Biochemist: The target is the ATP synthase delta subunit from Gammaproteobacteria: MADNNTIARPYAHAAFDLARDAGELGPWSDALNIAGSLLADGQAAKFLASPKLKDAERLTFLTGLITSAGGNNVVFDGSNKQGENFLKLLIEYDRVDVLPEIAVHFDQLKAAVENTIDVTVTAAVALSDAQQQEIASALKARLGRDVRLTMETNDTLIGGAIIRAGDVVIDGSLRARLQGLATALTA

The starting minibinder is: DFNKIFKKFLKLFEKFEKEGNGNLIKLFDIFFEKIEKLSKKMSPKEKEKFLKIIDKKMKEEIKKLILQ

Structural biologist: All structures and effects here are computed predictions of the interface, not measurements.

Biochemist: Is it correct that the binder with Met58Val and Ile62Met outperforms the starting design, our reference?

Structural biologist: Incorrect; it is predicted to do far worse, with no reliable pose. In the reference's third helix, Met58 touches target Pro10, while Ile62 nestles among target Pro10, Tyr11, Ala14 and Leu89. Reshaping this hydrophobic patch may spoil the fit, but either replacement could be responsible.

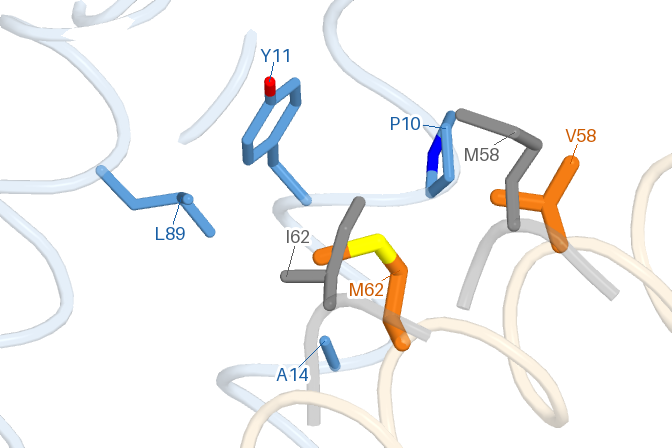
Met58Val and Ile62Met overlaid on the reference pose near target Pro10, Tyr11, Ala14 and Leu89, with old side chains gray, new ones orange and target residues blue. Throughout, dashed lines are the polar contacts of just the one model drawn; the description keeps to bonds found in a majority of the models.

Biochemist: Would Leu65Trp with Ile66Leu be preferred over the reference?

Structural biologist: No; neither design is predicted to bind better. Trp65 keeps target Leu89 and adds Asn85 and Lys88. Leu66 trades target Gln82 for Asn85, retaining Leu18, Phe86 and the backbone hydrogen bond to Asn85. Both remain hydrophobic, which may explain the tolerance.

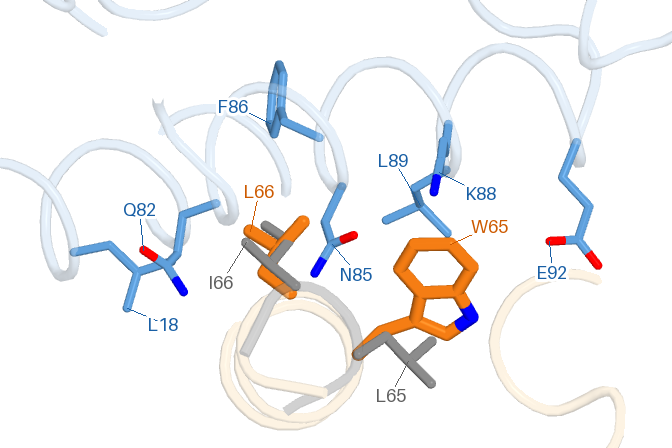
Leu65Trp and Ile66Leu near target Leu18, Asn85, Phe86, Lys88 and Leu89.

Biochemist: True or false: Glu33Gln with Ile66Thr changes binding very little.

Structural biologist: False; predicted binding deteriorates sharply, and no dependable pose emerges. Glu33, in the second helix, had no stable target contact. Smaller, polar threonine probably suits target Leu18 and Phe86 poorly, though its effect isn't isolated.

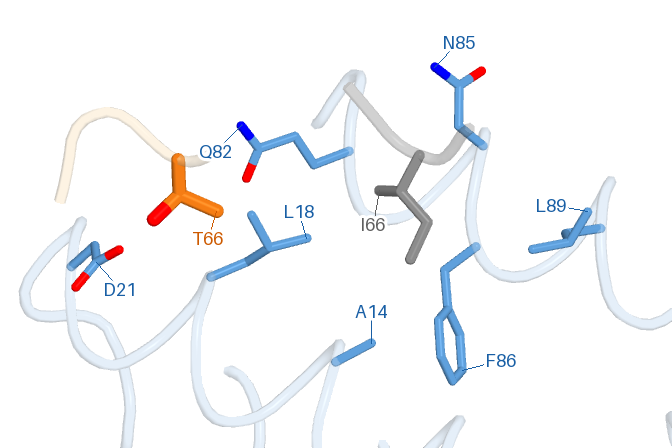
Ile66Thr overlaid on the reference pose near target Leu18, Gln82 and Phe86.

Biochemist: Is it correct that Asp29Phe outperforms the reference?

Structural biologist: Incorrect; it underperforms in the prediction. This second-helix position loses its salt bridge to target Arg95, and the ring touches only target Ile7, apparently too little compensation.

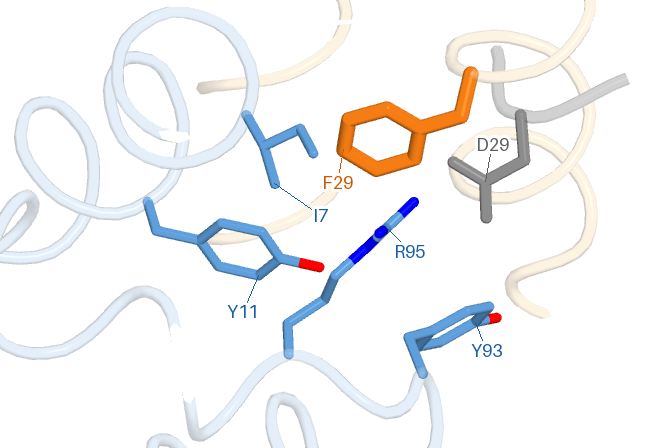
Asp29Phe near target Ile7 and Arg95.

Biochemist: Would Phe32Tyr be preferred?

Structural biologist: Yes, it is predicted to bind far better and becomes the reference. The ring, on the second helix, keeps target Thr6 but leaves Ala2. Elsewhere, binder Met58 gains target Tyr11 and binder Ile25 loses target Leu89. The hydroxyl may suit this partly polar spot, but the contacts don't explain so large a gain.

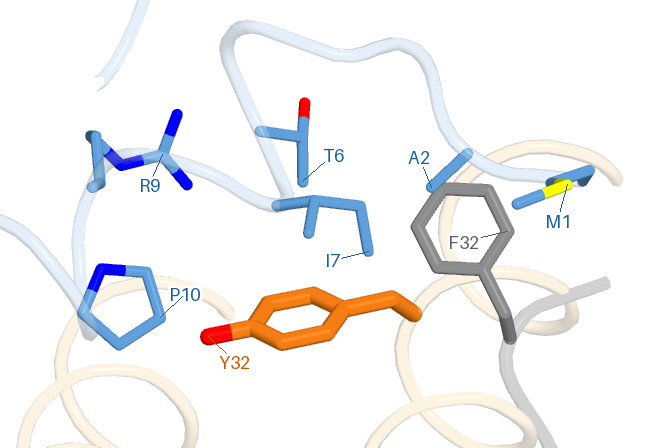
Phe32Tyr near target Ala2 and Thr6.

Biochemist: True or false: with Tyr32 in place, Asp29Phe changes binding very little.

Structural biologist: True, as modelled. The salt bridge again disappears, but now the ring lies against target Tyr93 and Arg95 as well as Ile7. That broader packing may offset the loss. Asp29 stays.

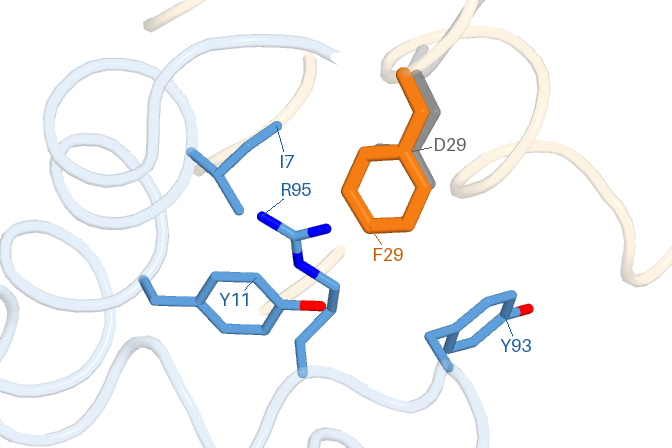
Asp29Phe near target Ile7, Tyr93 and Arg95.

Biochemist: Is it correct that Leu67Met outperforms the reference?

Structural biologist: Incorrect; predicted performance is on par, so Leu67 stays. At the third helix's end, methionine keeps target Leu18 but loses Gln82, while binder Glu33 gains a hydrogen bond to the backbone of target Met1. Either greasy side chain seems adequate beside Leu18.

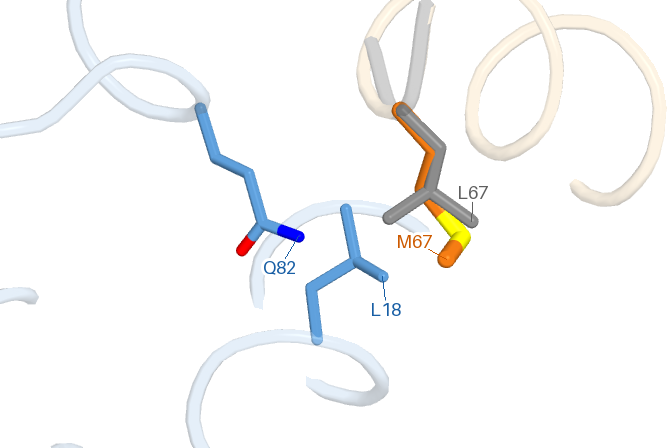
Leu67Met near target Leu18 and Gln82.

Biochemist: Would Tyr32Glu with Leu65Met be preferred?

Structural biologist: No, the reference is predicted to bind far better. Met65 still touches target Leu89, but Glu32 contacts target Ala2 instead of Thr6. Binder Lys26, Met58 and Leu67 also lose target Tyr93, Tyr11 and Gln82, respectively. Exchanging the ring for a charge is the likelier cause, though the replacements come together.

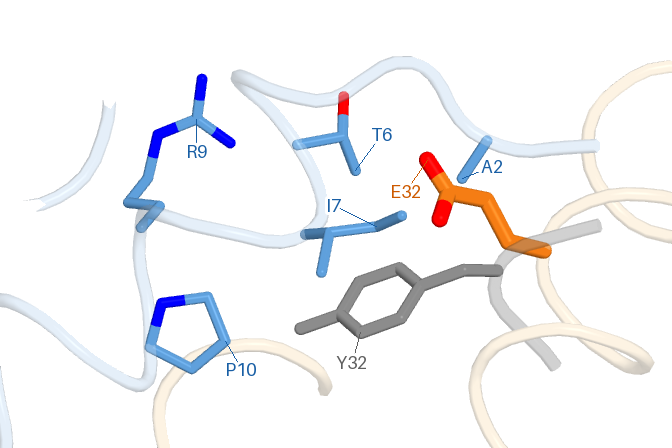
Tyr32Glu near target Ala2 and Thr6.

Biochemist: True or false: Asn23Ile with Ile62Met changes binding very little.

Structural biologist: False; modelled binding deteriorates greatly. Loop residue Asn23 grazed target Tyr93, whereas isoleucine makes no lasting contact. Met62 loses target Ala14, and binder Met58 loses target Tyr11. Gains elsewhere, including a salt bridge from binder Glu48 to target Arg9, don't compensate. Methionine may fit less snugly than branched isoleucine, but neither step tests it alone.

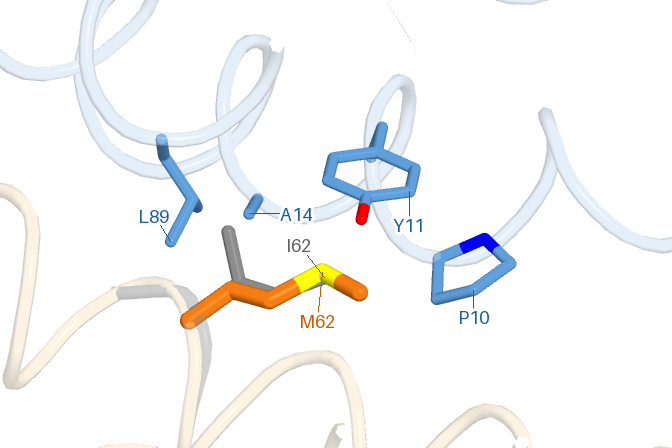
Ile62Met near target Pro10, Tyr11, Ala14 and Leu89.

Biochemist: Is it correct that Leu51Glu outperforms the reference?

Structural biologist: Incorrect; the predictions are on par, and Leu51 stays. This third-helix leucine only brushed target Arg9, while glutamate forms a salt bridge with it. Binder Asp55 already pairs with that arginine, so another acid may add little.

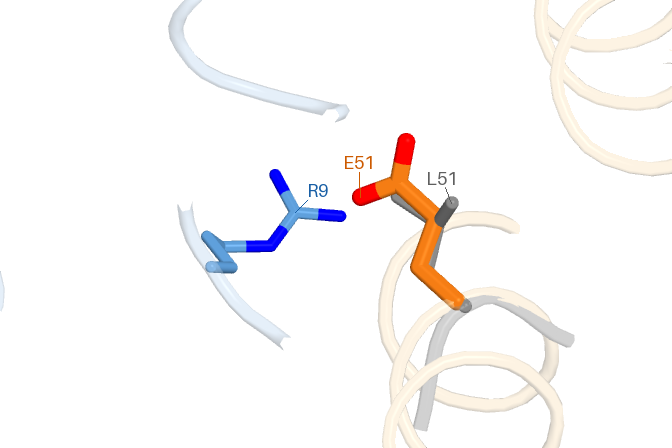
Leu51Glu near target Arg9.

Biochemist: Would Tyr32Ile with Ile62Gly be preferred?

Structural biologist: No, the reference is expected to bind far better; the variant has no trustworthy pose. The ring against target Thr6 goes, as does the side chain filling the patch around target Tyr11. Glycine also tends to destabilize helices. Any of these could contribute.

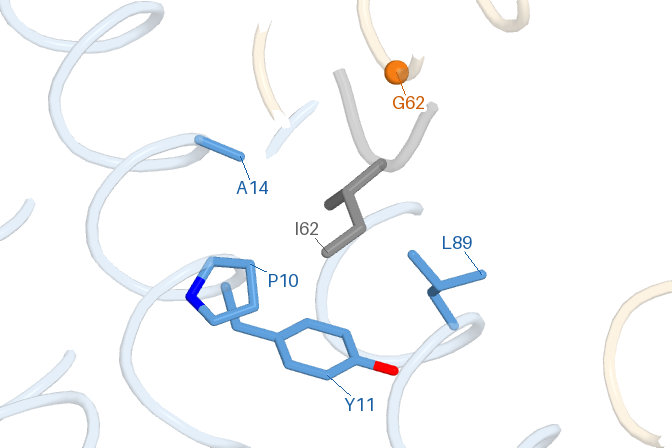
Ile62Gly overlaid on the reference pose near target Pro10, Tyr11, Ala14 and Leu89.

Biochemist: True or false: Asn23Asp with Ile25Met changes binding very little.

Structural biologist: False; predicted binding improves, and this becomes the reference. Where asparagine only skimmed target Tyr93, Asp23 packs against it and makes a hydrogen bond, for which a carboxylate is a good acceptor. Met25, in the second helix, keeps Tyr93 and also reaches target Tyr11. Either or both may help.

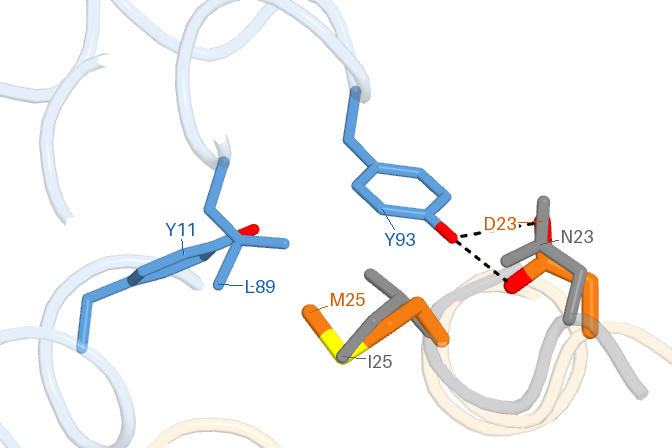
Asn23Asp and Ile25Met near target Tyr11 and Tyr93.

Biochemist: Is it correct that Asp55Val with Met58Gln outperforms that reference?

Structural biologist: Incorrect; computed performance is similar, so neither is kept. Val55 gives up the salt bridge to target Arg9 but touches both Arg9 and Pro10. Gln58 keeps target Pro10 and loses Tyr11. Binder Glu48 now pairs with Arg9, perhaps standing in for Asp55.

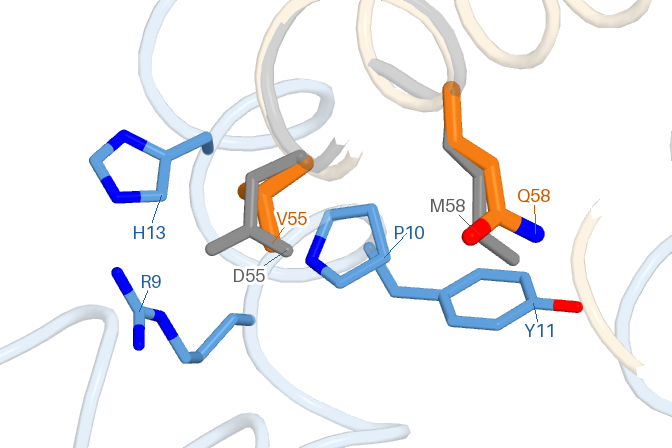
Asp55Val and Met58Gln near target Arg9, Pro10 and Tyr11.

Biochemist: With Asp23 and Met25 present, would Asp29Phe be preferred?

Structural biologist: No; neither is predicted to bind better, so Asp29 remains. Packing against target Ile7, Tyr93 and Arg95 again replaces the salt bridge, and binder Tyr32 gains Ile7. It looks like an even trade.

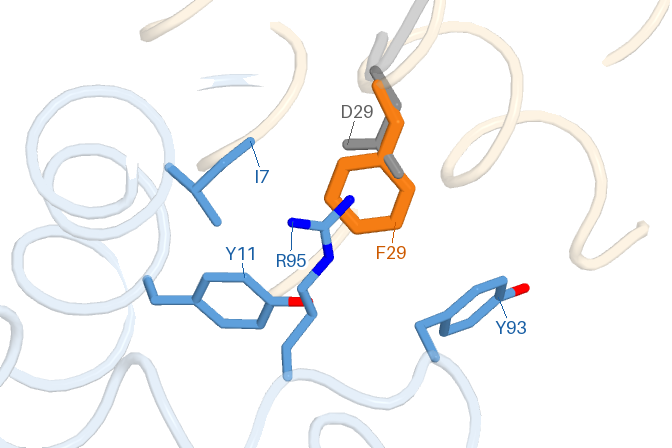
Asp29Phe beside target Ile7, Tyr93 and Arg95.

Biochemist: True or false: Leu51Phe with Gln68Leu changes binding very little.

Structural biologist: False; predicted binding deteriorates. Phe51 only grazes target Thr6 and Arg9. At the binder's tip, Gln68 brushed target Lys81 and Asn85, while leucine brushes only Asn85. Binder Lys26 also loses target Tyr93. Both replacements may leave hydrophobic surface exposed, but these faint contacts offer no firm explanation.

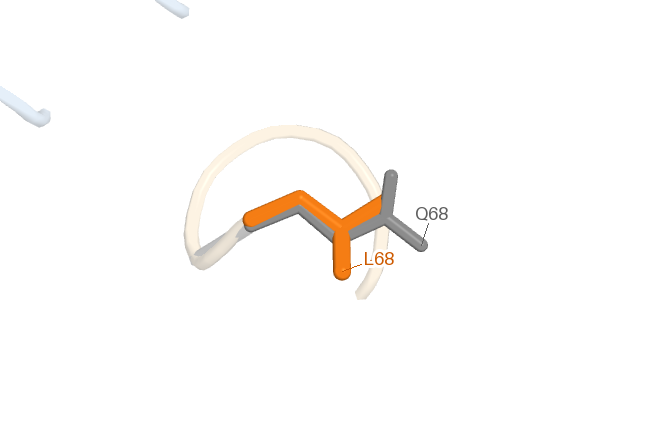
Gln68Leu, with no target residue close enough to be drawn.

Biochemist: Which design comes out best?

Structural biologist: The one carrying Asn23Asp, Ile25Met and Phe32Tyr, which has a confidently modelled interface and is predicted to bind far better than the start: DFNKIFKKFLKLFEKFEKEGNGDLMKLFDIFYEKIEKLSKKMSPKEKEKFLKIIDKKMKEEIKKLILQ

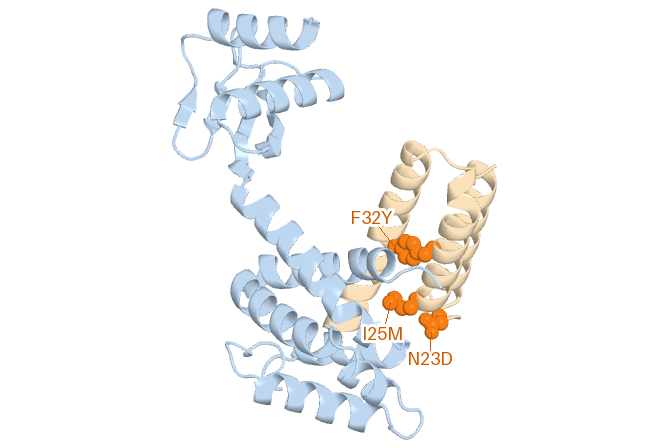
The final complex, with the target pale blue, the binder pale orange and side chains that differ from the start as orange spheres.

Biochemist: What does this target want from a binder?

Structural biologist: The predictions favor hydrophobic side chains along the binder's third helix: Ile62 against target Pro10, Tyr11, Ala14 and Leu89, and isoleucine or leucine at 66 against target Leu18 and Phe86. Binder positions 65 and 67 accept some hydrophobic variation. They also favor Tyr32 beside target Thr6, and Asp23 with Met25 around target Tyr93 and Tyr11.

Binder Lys59 and Lys63 pair with target Asp17, though neither is tested. The salt bridges to target Arg9 and Arg95 look replaceable when other contacts compensate, and an extra one to Arg9 brings no predicted gain. The predictions discourage methionine or glycine at binder position 62, threonine at 66, glutamate or isoleucine at 32, and hydrophobic bulk at the fringe, although all those warnings rest on paired replacements.